# Designing a nanobody against a Bacillales glyoxalase-family protein

The target is a glyoxalase/bleomycin resistance protein/dioxygenase from Bacillales.

Target sequence: MPKLCVISIYVSDLELAKQFYCGKLGFEVSREYDANTVSLKHEDIPIVLYQVEQPTRADYPQQAQVVLGLETDNLAGTIAELAAQGIEAIYDSPQPCPPGAYNAFRDPFGNVIELLEFSKKLSGQ

Starting nanobody, numbered sequentially along the chain: DVQLVESGGGSVQAGGSLRLSCAASGRGGENYVMAWFRQAPGKEREFVVAIFLNNKMASYADSVKGRFTISVDNAKDTVYLQMNSLKPEDTAVYYCAAVPLSEESSDFDVYWGLGTQVTVSS

The predicted pose of the binder on its target:
Amino acid sequence: MPKLCVISIYVSDLELAKQFYCGKLGFEVSREYDANTVSLKHEDIPIVLYQVEQPTRADYPQQAQVVLGLETDNLAGTIAELAAQGIEAIYDSPQPCPPGAYNAFRDPFGNVIELLEFSKKLSGQ
Amino acid sequence: DVQLVESGGGSVQAGGSLRLSCAASGRGGENYVMAWFRQAPGKEREFVVAIFLNNKMASYADSVKGRFTISVDNAKDTVYLQMNSLKPEDTAVYYCAAVPLSEESSDFDVYWGLGTQVTVSS
Repeated sequence: MPKLCVISIYVSDLELAKQFYCGKLGFEVSREYDANTVSLKHEDIPIVLYQVEQPTRADYPQQAQVVLGLETDNLAGTIAELAAQGIEAIYDSPQPCPPGAYNAFRDPFGNVIELLEFSKKLSGQ
Repeated sequence: DVQLVESGGGSVQAGGSLRLSCAASGRGGENYVMAWFRQAPGKEREFVVAIFLNNKMASYADSVKGRFTISVDNAKDTVYLQMNSLKPEDTAVYYCAAVPLSEESSDFDVYWGLGTQVTVSS
């Protein structure tokens, strides 16, 4: 079975993307492969920023797409810290998800990232 | 527009307690995160605590967990920060922030108070 090895985020301005993901979100550059491709350090699965000509127009959540989810222990706090960096949350209230709550935000290119806080471990071990 | 006025700051000895208040005016509804940040001289502003007004789910920085408690009085549009077991490291200007959650506005803005000084002496 193939395994997950990378998450690619397509952006229309790689320098702006680095300002966003590194400067505002705190990711660190791992490698700059070429003019269109930068990897970010992230645990066991690298995140790659890949430059293309146009930002996405996919409508979240009405149009089907794959959405990156990032876990936080502090959903309200992460939203407040992102807001201090000029990043607006998408939902007007914490959204329920088993076993916790989530919200989301957009990068400058229309890509959506979900933030999830889990209140408990899943039962049924 | 939302205006925020902090109060309750002051000087205390280590181990003491203070209660900060943040009175909001012009805030409509409960679609906000209310937060406290702090900034010591020569340091970057750091997150302390935040709470969703909608469901009162609160998140604390590790450095204050178990010592600080946020609470809300919706009738007075006021958020409180109870600070117990204060340490000299808690010395900072404390800022209240109101973060509007998702609106159909192109003018996203975070509202900040002017801050209140907290000084904890050894």

All structures and outcomes here are computational predictions about the binding interface, not measurements.

## CDR3 and CDR2 against the target's helix and loop

What does F108R, in the binder's CDR3, do to the starting design? It is strongly disfavored by the calculation. F108 lies against target A83, G86, I87 and E88, where a helix gives way to a loop. With arginine there, the model cannot place the binder reliably. Arginine could in principle pair with target E88, but this largely uncharged patch probably suits a flat, nonpolar ring better. The starting sequence remains the working design.

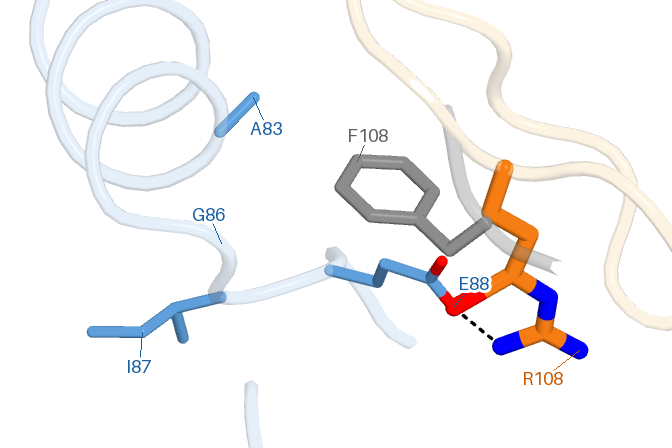
Binder F108R beside target A83, G86, I87 and E88, with the old side chain gray, the new one orange and target residues blue. The close-ups each come from a single predicted structure, whose polar contacts are dashed; the text follows the consensus of the predictions, so the two can differ.

How do F52Y in CDR2 and L101R in CDR3 fare together? This variant is far less likely to bind, by the model. Binder F52 normally sits among the nonpolar target residues L75, A76, I79 and P94, while binder L101 touches target D92. Both mutations add polarity, and no dependable arrangement of the complex emerges. This round cannot separate their effects, and neither is kept.

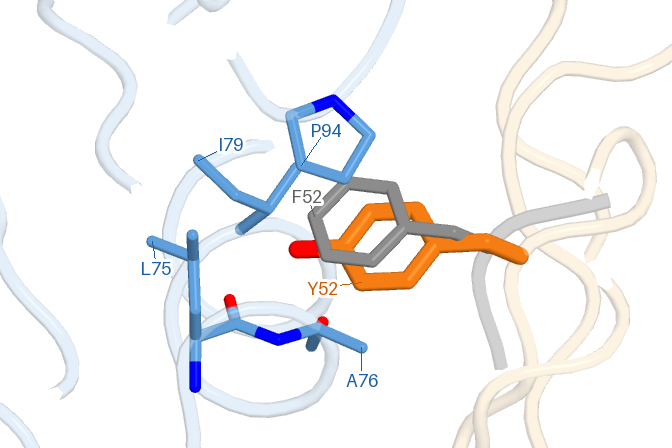
Binder F52Y with target L75, A76, I79 and P94.

What about F52Y alone? It is predicted to destabilize the complex severely. Tyrosine adds only a hydroxyl to the ring that meets target L75, A76, I79 and P94, yet the binder's position becomes uncertain. With the neighboring side chains as they are, that hydroxyl may lack room or a hydrogen-bond partner. The working design is unchanged.

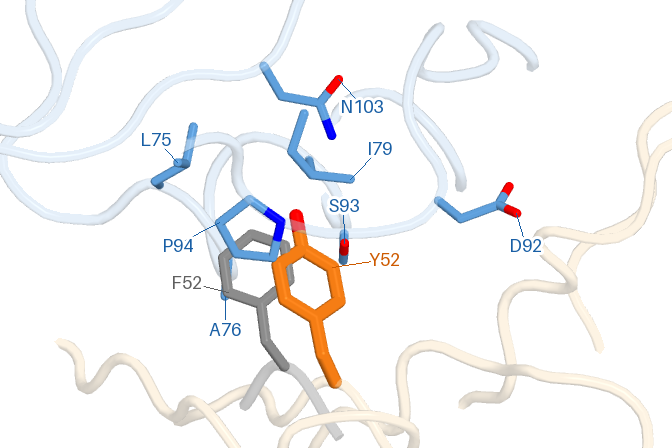
Binder F52Y amid target L75, A76, I79, D92, S93, P94 and N103.

What happens when F52Y is paired with F108R? The calculation disfavors the pair heavily, and it is dropped. The binder's rings near target A76 and A83 are altered at once, and no convincing binding mode remains. Each mutation has this effect alone, and there is no sign that either compensates for the other.

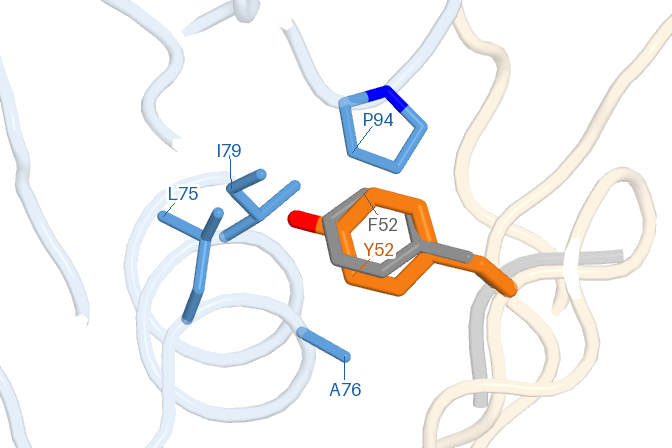
Binder F52Y, laid onto the earlier design's pose, with target L75, A76, I79 and P94.

How does the complex respond to V99L in CDR3? A large destabilization is predicted. Binder V99 rests on A80 and A83 of the target helix, whereas the leucine variant has no well-defined placement. Both side chains are nonpolar, so shape is the likelier cause: leucine reaches farther and may hold the binder off the helix. V99 stays.

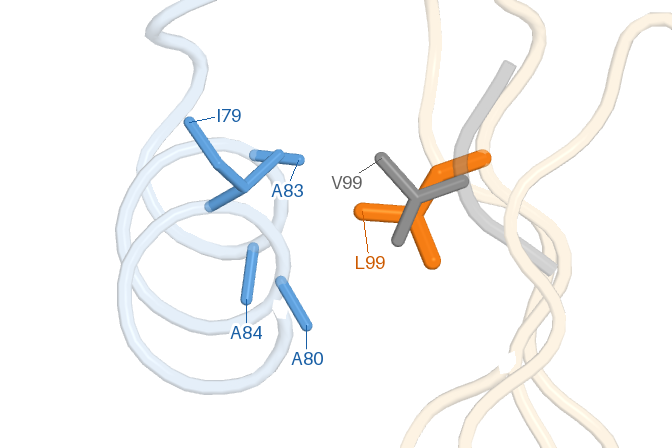
Binder V99L facing target I79, A80, A83 and A84.

What comes of combining F108R with nearby V110I? By the model, binding becomes much less likely. Binder F108 and V110 both touch target A83, and the variant's position is too uncertain to assign new contacts. F108R alone is enough to produce such a loss, so the round says little about isoleucine at 110. The pair is set aside.

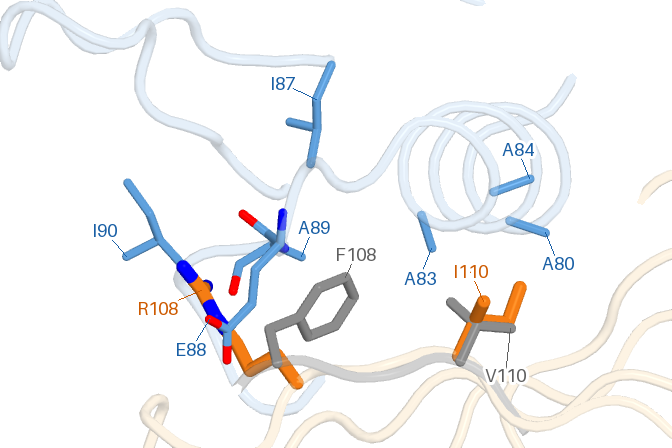
Binder F108R and V110I, laid onto the earlier design's pose, with target A80, A83, A84, I87, E88, A89 and I90.

What if CDR3 takes both L101R and F108R? The double mutation is strongly disfavored by the calculation and is not kept. Binder L101 touches target D92 and binder F108 touches target E88, so each arginine would have an acidic neighbor. Even so, the model finds no reliable fit. Opposite charges being close evidently does not ensure that they can pair.

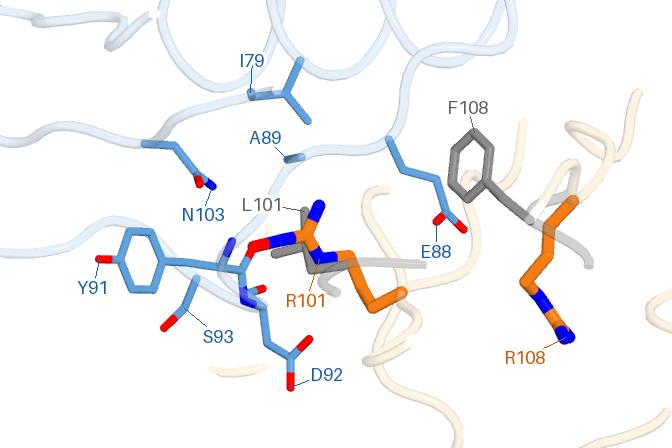
Binder L101R and F108R with target I79, E88, A89, Y91, D92, S93 and N103.

How does L101R do by itself? It leaves the binder far less likely to bind, by the model. Leucine's contact with target D92 gives way to an uncertain complex, in which no salt bridge can be established. In this version of the binder, the long, charged side chain may be unable to approach the aspartate at a useful angle. The starting sequence is still the working design.

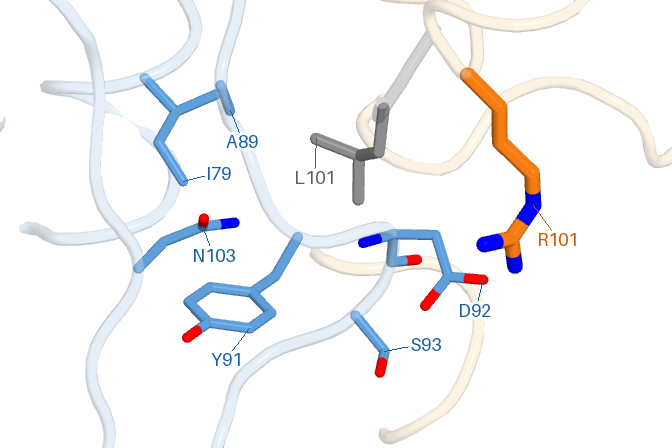
Binder L101R, laid onto the earlier design's pose, with target I79, A89, Y91, D92, S93 and N103.

What is the effect of F108R together with D109S? The two are predicted to destabilize the complex greatly. Binder D109 has no consistent contact with the target, and serine removes a negative charge beside the new arginine. As with F108R alone, the ring covering target A83 and G86 to E88 is gone, and the binder cannot be placed with confidence. Neither mutation carries forward.

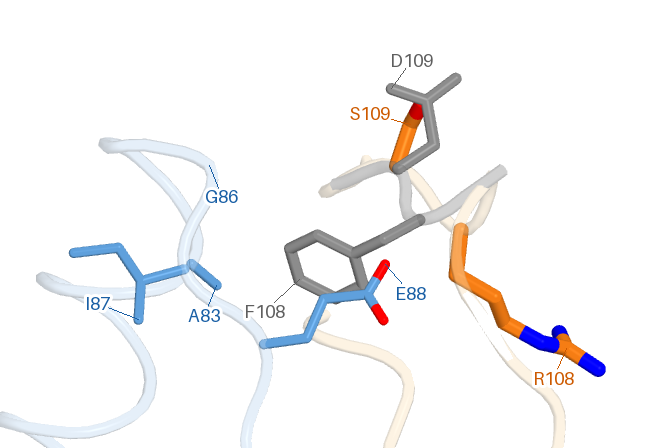
Binder F108R and D109S near target A83, G86, I87 and E88.

## Around target A76, P94 and D92

What happens when V33L in CDR1 accompanies F52Y? This pair is favored by the calculation and becomes the working design. Binder V33 touches target A76, while the longer L33 also reaches target I79. Binder Y52 keeps target A76 and P94 but gives up L75 and I79. Elsewhere, binder F47 gains target A80, binder N31 loses its hydrogen bond and packing with target D92, and binder N54 leaves target S93.

Since F52Y alone is strongly disfavored, V33L makes the difference here, perhaps by covering I79 as the ring settles differently. V33L is not tested alone, so whether tyrosine adds anything is unknown.

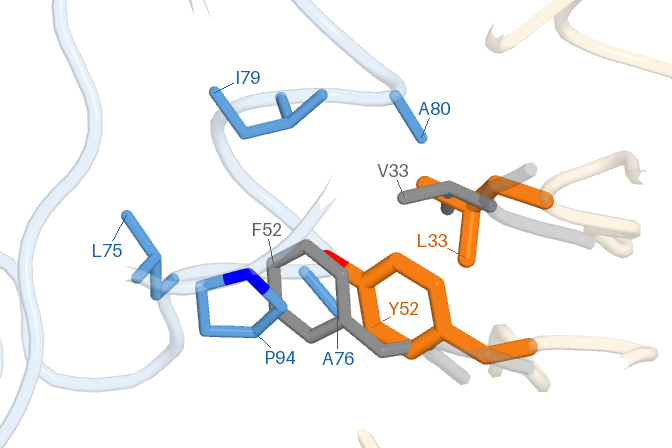
Binder F52Y and V33L with target L75, A76, I79, A80 and P94.

How does this new working design take Y52I and V110Y? Binding is far less likely, by the model, and both are discarded. Isoleucine removes the ring resting on target A76 and P94, while tyrosine puts a bulky ring where valine meets target A83. No trustworthy complex results. Lost packing at one site or crowding at the other could be responsible.

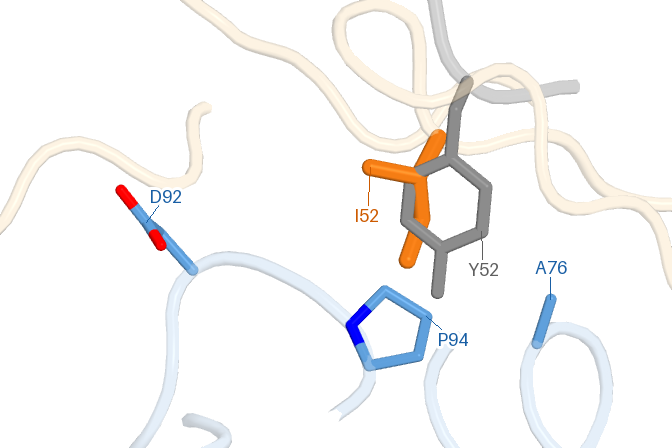
Binder Y52I beside target A76, D92 and P94.

What does L101R do now that the binder carries L33 and Y52? It is predicted to stabilize the complex, and it joins the working design. R101 still lies against target D92 and adds a salt bridge to it. Binder Y32 also meets D92, and the negatively charged binder E103 is no longer close to that aspartate. Along the helix, binder L33 trades target I79 for A80, and binder F37 reaches target A84.

The same mutation is strongly disfavored in the starting design. The changes at 33 and 52 plausibly seat the binder so that the charges can pair.

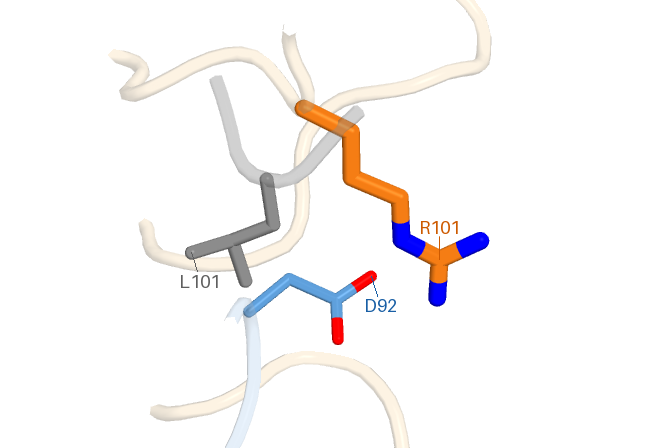
Binder L101R with target D92.

## The end of the helix and target E88

How do the CDR3 mutations S102D and F108K fare? The calculation disfavors them by a wide margin, and the working design stands. Binder S102 forms a hydrogen bond with target E88, so aspartate would bring like charges together. Lysine at 108 removes the ring from the end of the target helix. Either change could explain why the model finds no clear way to dock this variant.

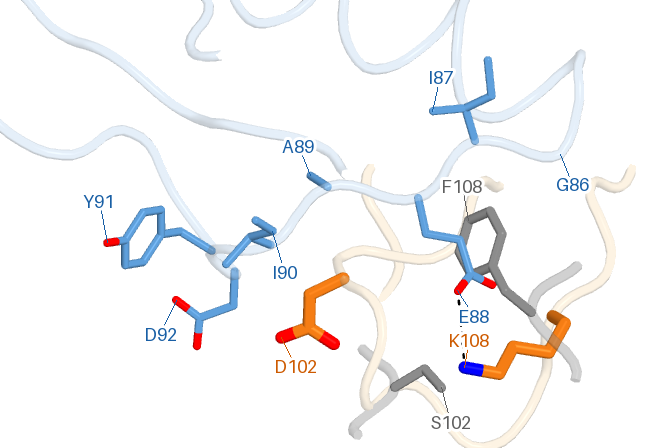
Binder F108K and S102D along target G86, I87, E88, A89, I90, Y91 and D92.

What does F108R alone do in the present working design? It is predicted to destabilize the complex sharply and is not kept. This time the contacts can be read: R108 touches target E88 and forms a salt bridge with it, but leaves A83, G86 and I87. Binder F47 loses target A80 and E81, and binder F37 loses target A84, although new contacts appear elsewhere, including with target N74 and S93. The salt bridge apparently cannot repay the lost packing.

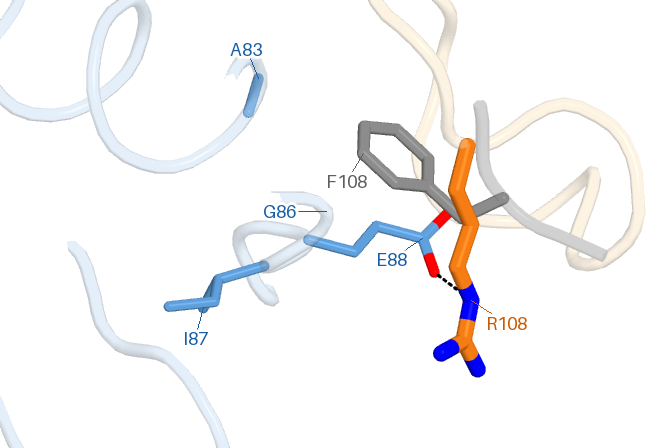
Binder F108R with target A83, G86, I87 and E88.

What follows from M34V in CDR1 plus V110I in CDR3? The variant is more likely to bind, by the model, and becomes the working design. Binder I110 keeps target A83 and extends to A84, while binder position 34 has no steady target contact before or after. Binder F37 lets go of target A84, and binder S59 loses a hydrogen bond to target N74. Fuller coverage of the alanines is a plausible benefit, but V34 could also act within the nanobody's fold, so the credit belongs to the pair.

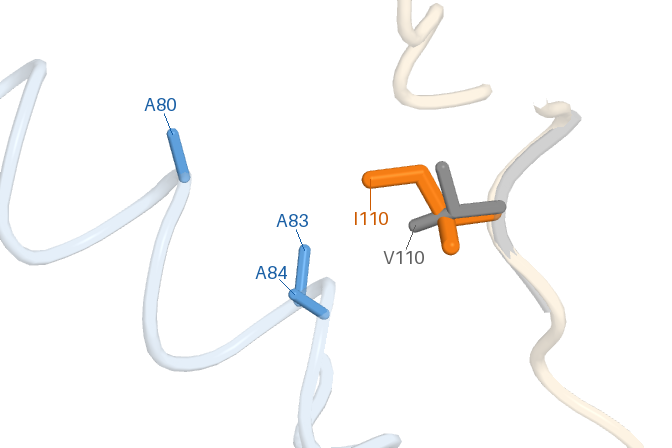
Binder V110I against target A80, A83 and A84.

## Along the target loop from G86 to P94

What happens with N31I in CDR1 alongside F108R? The combination is heavily disfavored by the calculation and is dropped. Neither asparagine nor isoleucine at binder position 31 holds a contact with the target, and R108 only grazes target A83 and G86. Binder F47 again shifts from target A80 and E81 toward N74. Binder Y52 gains target S93 and binder S59 regains its hydrogen bond to N74, but the missing ring probably outweighs these gains.

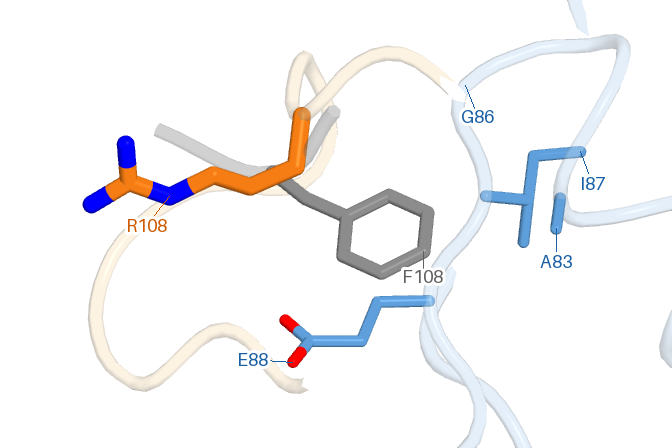
Binder F108R near target A83, G86, I87 and E88.

What if two binder tyrosines are exchanged, through Y32Q and Y52L? A large destabilization of the complex is predicted, so both tyrosines stay. Y32 lies against target D92, and Y52 against target A76 and P94. With glutamine and leucine, the binder's placement is unresolved. Broad rings may supply surface that these replacements cannot, though the round does not show which position matters more.

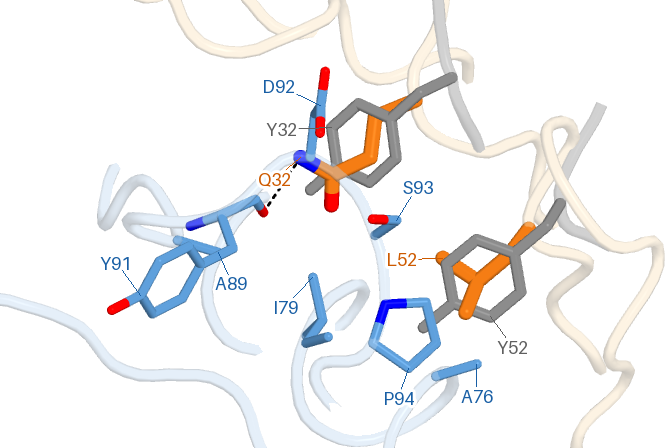
Binder Y32Q and Y52L with target A76, I79, A89, Y91, D92, S93 and P94.

How does F108R by itself fare with binder V34 and I110 in place? By the model, the variant is much less likely to bind. R108 merely brushes target E88, where phenylalanine spans A83, G86, I87 and E88. Binder S59 recovers its hydrogen bond to target N74, which seems small compensation. The working design keeps F108.

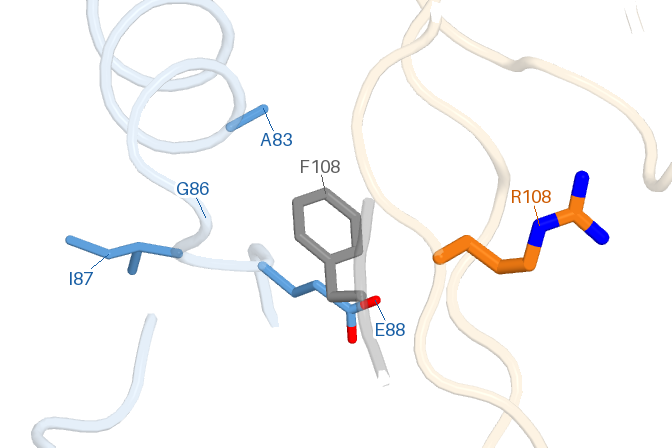
Binder F108R shown with target A83, G86, I87 and E88.

## The whole interface

The best design overall carries V33L, M34V, F52Y, L101R and V110I. The calculation favors it strongly over the start, and its interface is predicted with confidence.

Final sequence: DVQLVESGGGSVQAGGSLRLSCAASGRGGENYLVAWFRQAPGKEREFVVAIYLNNKMASYADSVKGRFTISVDNAKDTVYLQMNSLKPEDTAVYYCAAVPRSEESSDFDIYWGLGTQVTVSS

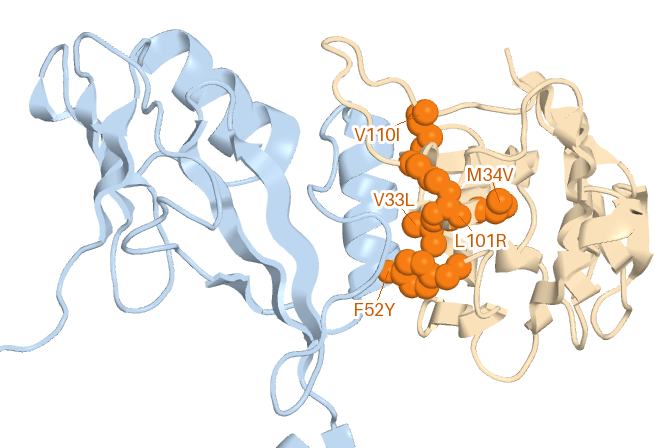
The whole final complex, with the target pale blue, the binder pale orange and side chains that differ from the start as orange spheres.

Along the target's alanine-rich helix, the predictions favor closely fitted nonpolar side chains. Binder framework residues F37, F47 and W112 together cover target G77, A80, E81 and A84. Binder A50 and Y52 meet target A76, while binder V99 and I110 meet target A83. Size appears to matter: leucine at binder 99 is disfavored, as are the pairs that remove the ring at binder 52. Tyrosine at 52 is favored only alongside L33, although that leucine is not among the final design's steady contacts.

Along the target's loop, the predictions favor an aromatic ring at one end and polar partners farther on. Binder F108 covers the turn out of the helix. The small, neutral binder S102 forms hydrogen bonds with target E88 and the backbone of A89 and I90. Target D92 takes packing from binder Y32 and a salt bridge from binder R101, which is favored only once positions 33 and 52 have changed.

The clearest thing to avoid is trading binder F108 for a positive charge. Every variant with arginine or lysine there is strongly disfavored, even when a salt bridge to target E88 forms. For this target, the predictions favor a charge pair that adds to the existing packing over one that replaces it.